# An antibody interface with D-alanyl carrier protein

The target is D-alanyl carrier protein from Bacillota, which carries D-alanine destined for the teichoic acids of the cell envelope. The site spans helices and loops rich in aspartate and glutamate, with some hydrophobic side chains among them.

Target sequence: MLKMEEKILDLLEEICEDDIIREERDMDLFEEDILDSLGFAELLTRIEEETGVIISPSEVVRDDINTVNKILELVKSKKQG

Starting antibody Fv: VH: EVQLVQSGAEVKKPGSSVKVSCKASGGSISNLIISWVRQAPGQGLEWMGVIDRRRGYINYAQKFQGRVTITADESTSTAYMELSSLRSEDTAVYYCARLRKSRRYRGQLKYWGQGTLVTVSS VL: NFMLTQPHSVSESPGKTVTISCTRSSGSIGSNTLQWYQQRPGSAPTTVIYDNNKRPSGVPDRFSGSIDSSSNSASLTISGLKTEDEADYYCQSTDSSGLILVFGGGTKLTVL

This is the structural model for those sequences.
């Protein structure tokens, strides 16, 4: 059973180029210089491609999606309605 | 949190081998880069080698080349370090530690196992 | 390839500031990231500085790290020294791959 969570973690590791994201799920990705605005925009595009979930950059503020756990919860909530 | 739990202390005779285990809890060993470091009594930290199971990469410090074998078993989430032809100067605490895989923050050992004392005596 | 040299020991009084040096023998100190580990007796090392000057969460801000290209060295500085800081301290760097590690010889910090 392939979970959407694993897909998102794979994308995050690929885009951030850092495996810390798999373990430090509550680390602030922007403050720690793990993810920047360009990487985040790429992430949203790749999430749509891989899961069908559409998240517009204009609909989120950085503090709502600045950790792995917040990103996972946002994708989960959008997938389930 | 990921933890690295190592096997218990061992007493060995010169000429024998020791195999120290390092079990990853909270994650798969295949997703981790595991480095091995030892510390003889009263001495400093000495790097022994590294395994990246996912990419099939293994490297040993030249001092241990030919005597050390580092492996990982995905089914048990456990890494192993085996040191052969033991001598008294191999008496040390042996640590496994997780090496961060990062383009920018390369080389950080994030988590250390608790250490395994190996005593080599007659 | 290269060695990292530290003083064998340093000592200082509580409340004061101590600096532990780590000098690289060949190649630039800035070529590869530099870490500092604290090790108390009977315990595994823990990171106090990574990537030259960054502190992990939970490490007090009285710990700081720097590198200096002119002396080809790194420094760990501990201000407001406490007796609990008495430990061995190791610097560590890598080769260009980040997978082959090099440790300094270690420095015993005594807080008198």
């Amino acid at each position: 059973m392939l979970k959407m969570e694993e897909k998102i973690l794979d994308l995050l590791e690929e885009i951030c180029e850092d495996d810390i994201i798999r373990e430090e799920r509550d680390m602030d990705l922007f403050e720690e210089d793990i993810l920047d605005s360009l990487g985040f925009a790429e992430l949203l595009t790749r999430i749509e491609e891989e899961t069908g979930v559409i998240i517009s950059p204009s609909e989120v503020v950085r503090d709502d999606i600045n950790t792995v756990n917040k990103i996972l919860e946002l994708v989960k909530s959008k997938k389930q309605g | 949190e990921v933890q690295l739990v190592q096997s218990g202390a061992e007493v060995k005779k010169p000429g024998s081998s020791v195999k120290v285990s390092c079990k990853a809890s909270g994650g798969s060993i295949s997703n981790l880069i595991i480095s091995w470091v030892r510390q003889a009594p009263g001495q400093g930290l000495e790097w022994m080698g590294v395994i990246d199971r996912r990419r099939g990469y293994i490297n040993y410090a030249q001092k241990f080349q030919g005597r050390v074998t580092i492996t990982a078993d995905e089914s048990t989430s456990t890494a192993y370090m085996e040191l052969s032809s033991l001598r008294s100067e191999d008496t040390a605490v042996y640590y496994c530690a997780r090496l961060r895989k990062s383009r920018r923050y390369r080389g950080q050992l994030k988590y250390w196992g608790q250490g395994t004392l190996v005593t080599v005596s007659s | 390839n290269f060695m990292l040299t530290q003083p064998h020991s340093v000592s200082e009084s509580p409340g004061k500031t101590v600096t532990i040096s780590c000098t690289r023998s060949s190649g630039s100190i800035g070529s590869n990231t530099l870490q500092w580990y604290q090790q108390r007796p009977g315990s595994a090392p823990t990171t106090v500085i990574y990537d030259n000057n960054k502190r992990p969460s939970g490490v007090p801000d009285r710990f700081s790290g720097s590198i200096d290209s002119s002396s080809n060295s790194a420094s760990l500085t501990i201000s407001g020294l406490k007796t609990e800081d008495e430990a061995d301290y190791y610097c560590q760097s890598t080769d260009s791959s980040g997978l082959i590690l090099v440790f300094g010889g270690g420095t015993k910090l005594t807080v008198l």

Nothing here is measured in a laboratory: structures and outcomes alike are computed predictions. Numbering is sequential along each chain. Antibody residues are marked heavy or light, and unmarked residues belong to the target. Each design is built from and compared with the reference, the best design so far, which is initially the starting Fv.

## The heavy CDR3 loop

The first design carries heavy Arg100→Met/Tyr111→Asn. The arginine forms a salt bridge with Asp18 and rests against Ile20, while the tyrosine lies against Glu23. For this variant, the predicted strength of binding shrinks sharply. No reliable binding arrangement emerges. Losing a positive charge beside Asp18 is a plausible cause, though the missing ring may also matter.

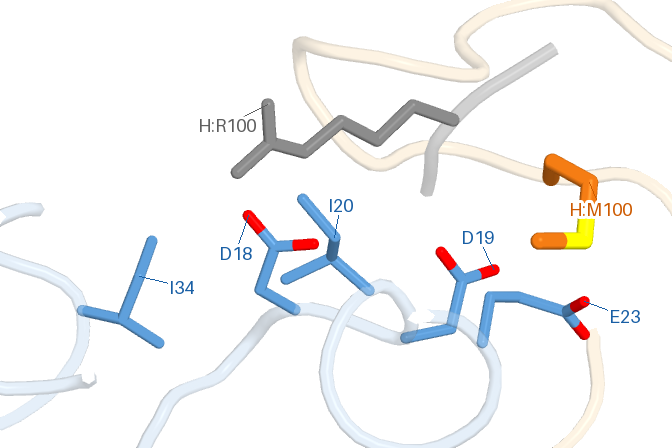
Heavy Arg100→Met near Asp18, Asp19 and Ile20, with the old side chain gray, the new one orange and target residues blue. The close-ups each come from a single predicted structure, whose polar contacts are dashed; only those that persist from model to model count as bonds in the text.

Next comes heavy Lys101→Arg/Ser102→Met. The lysine touches Asp19 and hydrogen-bonds to it through the backbone, and the serine sits against Asp18, also with a hydrogen bond. The modelled hold on the target becomes much looser. The antibody cannot be placed with confidence. Methionine adds bulk and removes a hydroxyl, which may disrupt the fit at Asp18, but neither mutation is tested alone.

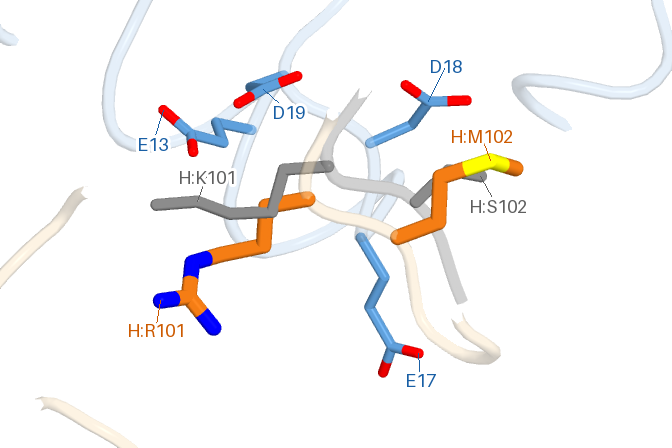
Heavy Lys101→Arg/Ser102→Met near Glu13, Glu17, Asp18 and Asp19.

## The loop base near Asp19, Ile20 and Glu23

Heavy Lys110→Leu replaces a lysine that forms a salt bridge with Glu23. Adding this mutation should make binding tighter, and the design becomes the reference. Leucine only grazes Asp19, Ile20 and Glu23, so direct contacts hardly explain the gain. Perhaps a nonpolar side chain is a better neighbour for Ile20.

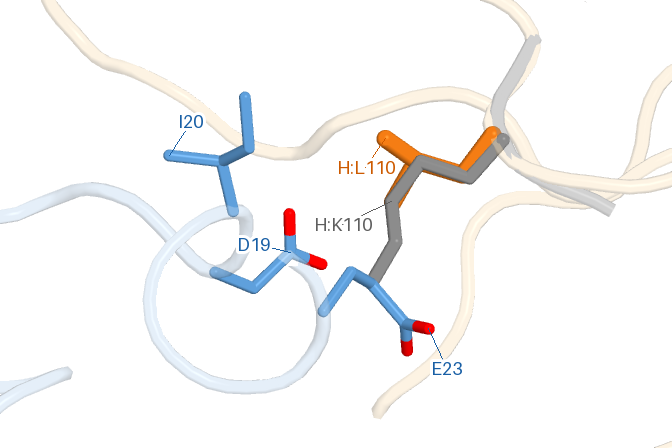
Heavy Lys110→Leu near Asp19, Ile20 and Glu23, with the old binder laid onto the new pose.

Heavy Leu110→Glu puts an acid in place of that lightly touching leucine. When it is introduced into the reference, predicted binding is greatly weakened. The model finds no dependable pose, possibly because Asp19 and Glu23 repel the new carboxylate.

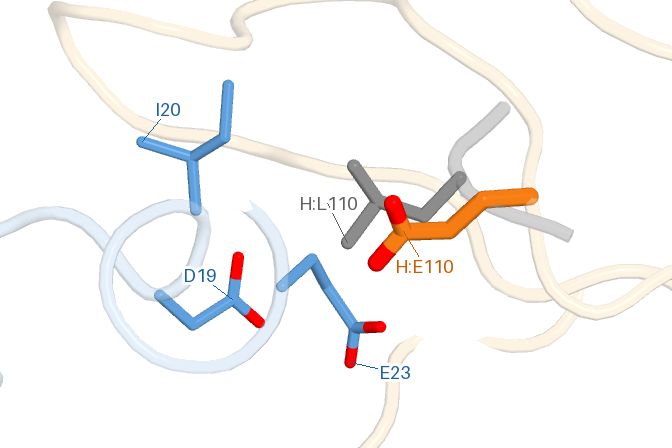
Heavy Leu110→Glu near Asp19, Ile20 and Glu23, with the variant laid onto the earlier pose.

In heavy Arg98→Lys/light Leu34→Val, the outgoing arginine pairs with Asp19 and Glu23, while the leucine has no lasting target contact. The computed strength of binding grows, and both mutations enter the reference. Heavy Lys98 keeps only the Asp19 salt bridge, heavy Leu110 settles against Ile20, and heavy Lys101 loses its packing with Asp19. The shorter lysine may let the loop base sit better, although the light mutation could contribute.

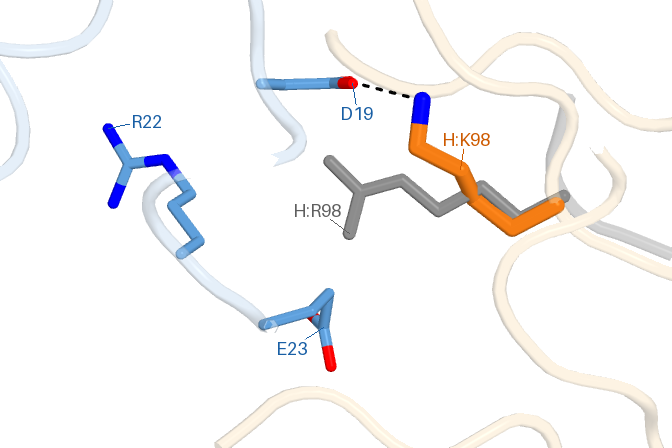
Heavy Arg98→Lys near Asp19, Arg22 and Glu23.

## Along the stretch from Glu17 to Glu23

Heavy Arg100→Tyr/Lys101→Tyr replaces the arginine that meets Asp18 and Ile20 and the lysine whose backbone bonds to Asp19. The expected effect is a far looser hold. There is no trustworthy complex to inspect, but the loss of positive charge, particularly at Asp18, is a likely reason.

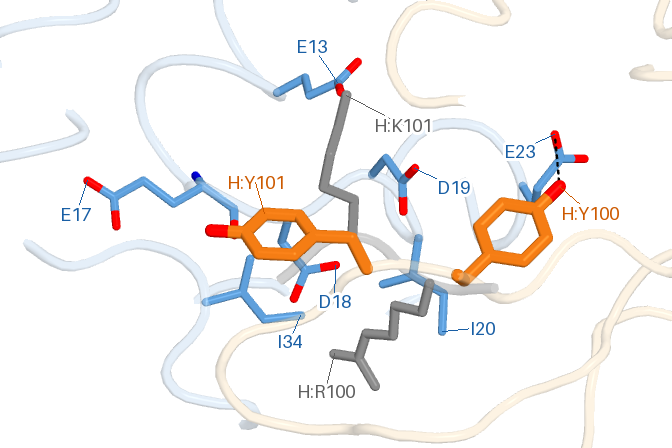
Heavy Arg100→Tyr/Lys101→Tyr near Glu17, Asp18, Asp19 and Ile20.

Heavy Lys101→Tyr/Arg103→Lys changes the same lysine, along with an arginine that engages Glu17 through packing, a salt bridge and a backbone hydrogen bond. Adding the pair should make little difference to binding, and the reference stands. The new lysine preserves the Glu17 interactions. The tyrosine keeps the backbone bonds to Asp19 and leans on Glu17, while heavy Leu110 leaves Ile20 and Glu23. This tolerance points to heavy Arg100→Tyr as the likelier problem in the preceding design.

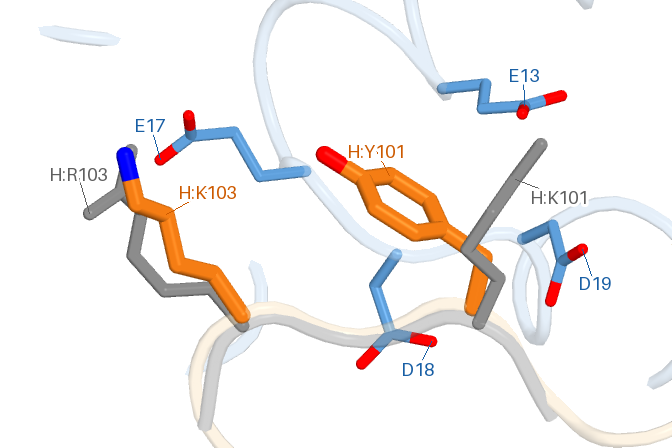
Heavy Lys101→Tyr/Arg103→Lys near Glu13, Glu17, Asp18 and Asp19.

Heavy Lys98→Tyr/Leu110→Arg alters the salt-bridge partner of Asp19 and the leucine lying against Ile20 and Glu23. With these in the reference, modelled binding is severely weakened. The tyrosine touches and hydrogen-bonds to Asp19, and the new arginine pairs with Glu23. Heavy Arg100 abandons Asp18 for Asp19 and Glu23, while heavy Ser102 and heavy Tyr111 lose packing. The new salt bridges apparently cannot make up for the disturbed loop.

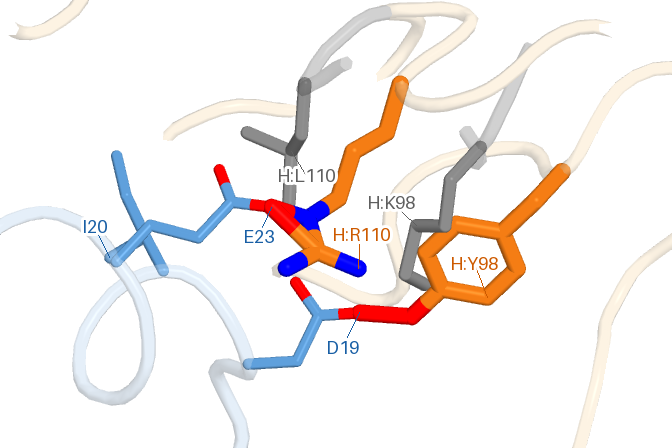
Heavy Lys98→Tyr/Leu110→Arg near Asp19, Ile20 and Glu23.

Heavy Ser102→Lys/Leu110→Lys replaces that leucine again, together with the serine bonded to Asp18. For this variant, predicted binding strength falls steeply. No convincing pose is found. Because the starting Fv docks with heavy Lys110, suspicion falls on the long side chain at heavy position 102.

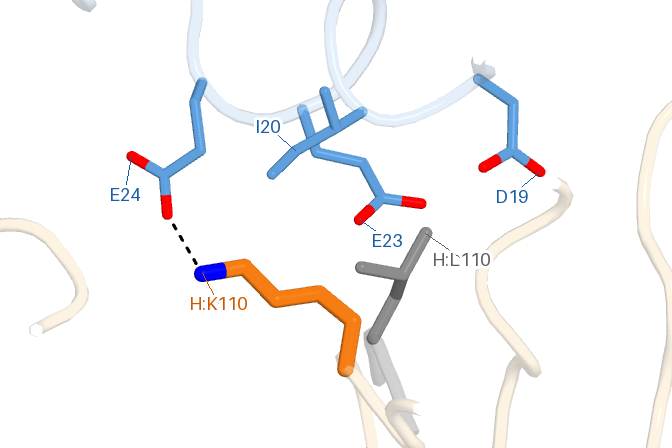
Heavy Leu110→Lys near Asp19, Ile20, Glu23 and Glu24.

Heavy Arg100→Tyr/Tyr111→His exchanges the arginine at Asp18 and Ile20 and the ring against Glu23. The computed hold is much looser. The antibody's placement is uncertain, as in the other designs lacking heavy Arg100. That suggests an anchoring role, although each of them carries a second mutation.

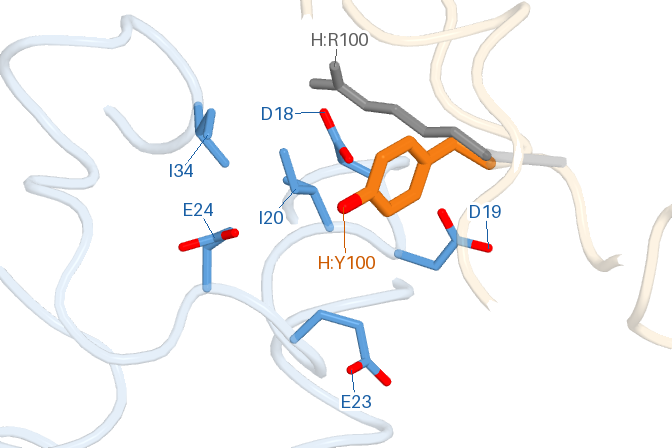
Heavy Arg100→Tyr near Asp18, Asp19, Ile20 and Glu23.

Heavy Lys101→Tyr now appears alone, at the residue whose backbone bonds to Asp19. Binding should be about the same, so the reference keeps its lysine. The backbone bonds survive and the ring contacts Glu17 and Asp19, while heavy Leu110 slips off Ile20. Heavy position 101 seems to work mainly through its backbone.

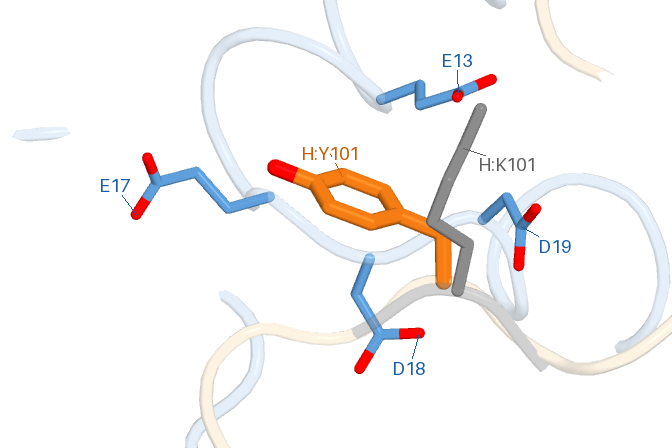
Heavy Lys101→Tyr near Glu13, Glu17, Asp18 and Asp19.

## The loop tip and the light chain

In heavy Ser102→Thr/Tyr105→Gln, the outgoing serine bonds to Asp18 and the tyrosine rests on Ile34. Introducing the pair weakens predicted binding. Threonine retains the Asp18 contacts, but glutamine finds no stable partner. Light Tyr50 shifts from Ile20 to Glu24, and light Ser57 loses a hydrogen bond to Glu24. Reduced hydrophobic contact may explain the decline.

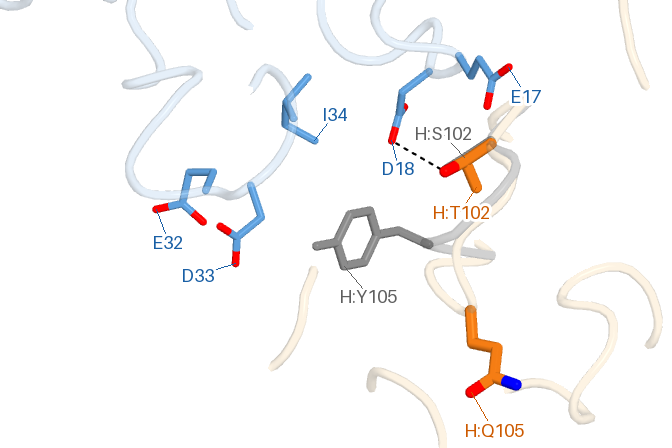
Heavy Ser102→Thr/Tyr105→Gln near Asp18, Glu32, Asp33 and Ile34.

Heavy Tyr105→Val/light Ser57→Asn replaces the ring on Ile34 and a serine that hydrogen-bonds to Glu24 through backbone and side chain. For this variant, the expected strength of binding shrinks. Valine makes no consistent target contact, and asparagine merely brushes Glu24 and Asp26. Either loss could be responsible.

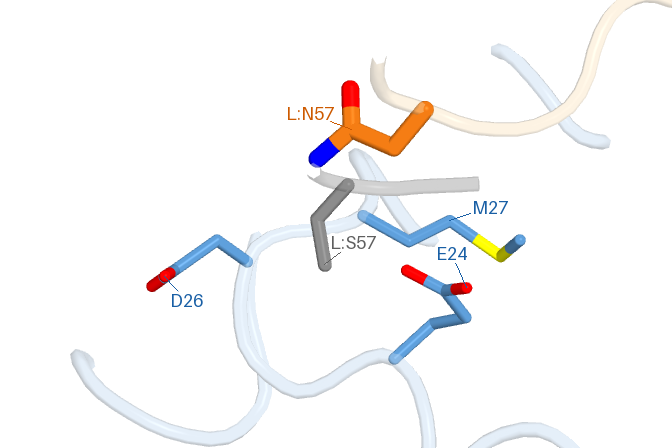
Light Ser57→Asn near Glu24, Asp26 and Met27.

## The start of heavy CDR3 and the light loops

Heavy Leu99→Glu/light Leu99→Thr changes two leucines, neither in sustained contact with the target. The predicted hold is tighter, and this design becomes the reference. The glutamate only skims Asp19, and the threonine has no regular target partner. Heavy Lys101 regains packing with Asp19, while heavy Tyr105 leaves Ile34, heavy Leu110 leaves Glu23, and light Ser57 loses its side-chain bond to Glu24. These contacts do not explain the gain.

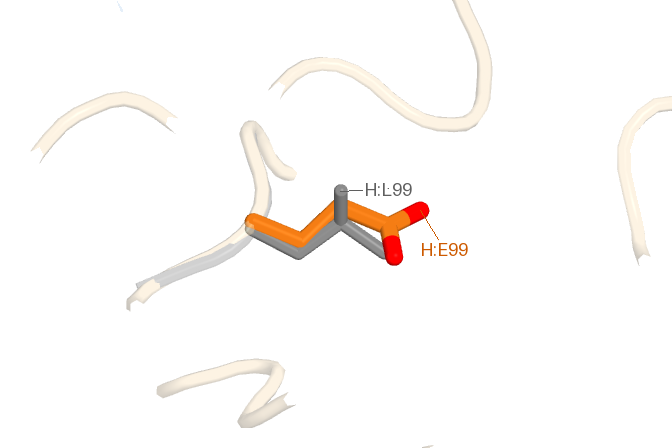
Heavy Leu99→Glu, with no target residue close enough to be drawn.

Heavy Lys98→Arg/light Pro56→Leu replaces the lysine paired with Asp19 and a proline just within reach of Glu24. Adding these mutations should make binding weaker. Arginine bridges Asp19 and Glu23, heavy Tyr111 gains a hydrogen bond to Glu23, and light Leu56 remains marginal. Heavy Leu110, however, loses Ile20. Both comparisons at heavy position 98 hint that lysine better accommodates that packing, though neither isolates it.

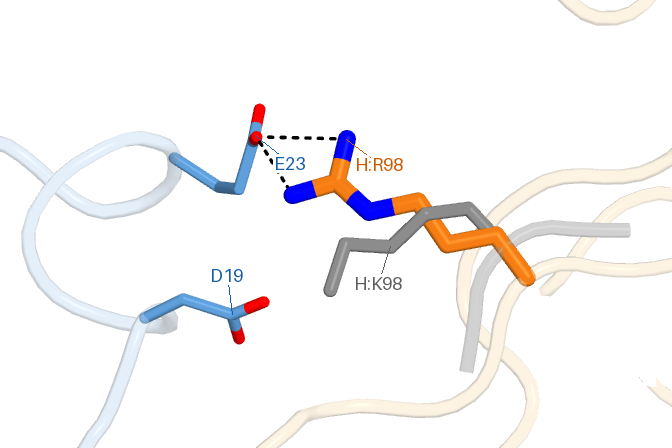
Heavy Lys98→Arg near Asp19 and Glu23.

## The interface as a whole

The best design carries heavy Arg98→Lys/Leu99→Glu/Lys110→Leu and light Leu34→Val/Leu99→Thr. It is predicted to bind far better than the start, with a confidently modelled interface.

Its sequence: VH: EVQLVQSGAEVKKPGSSVKVSCKASGGSISNLIISWVRQAPGQGLEWMGVIDRRRGYINYAQKFQGRVTITADESTSTAYMELSSLRSEDTAVYYCAKERKSRRYRGQLLYWGQGTLVTVSS VL: NFMLTQPHSVSESPGKTVTISCTRSSGSIGSNTVQWYQQRPGSAPTTVIYDNNKRPSGVPDRFSGSIDSSSNSASLTISGLKTEDEADYYCQSTDSSGTILVFGGGTKLTVL

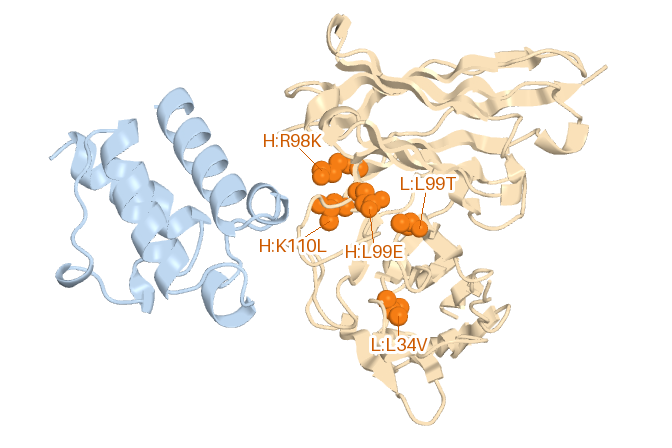
The whole final complex, with the target pale blue, the binder pale orange and side chains that differ from the start as orange spheres.

The predictions favor a heavy CDR3 with precisely placed positive charges: heavy Lys98 at Asp19, heavy Arg100 at Asp18, and arginine or lysine at heavy position 103 for Glu17. Heavy position 101 binds Asp19 through its backbone and accepts tyrosine or lysine, the latter also reaching Glu13 in the best design. A small hydroxyl side chain appears to suit heavy position 102, and heavy Arg104 bonds to the backbone of Asp33.

Around these, the favored design covers Ile20 with heavy Leu110 and light Tyr50, and lays heavy Tyr111 against Glu23. Light Lys54 pairs with Glu32, and the backbone of light Ser57 bonds to Glu24. Heavy Tyr105 seems worth keeping, although its Ile34 contact is absent from the best design.

The predictions argue against removing heavy Arg100, placing long side chains at heavy position 102, or putting either charge at heavy position 110. Even on this acidic surface, extra positive charge does not guarantee tighter predicted binding.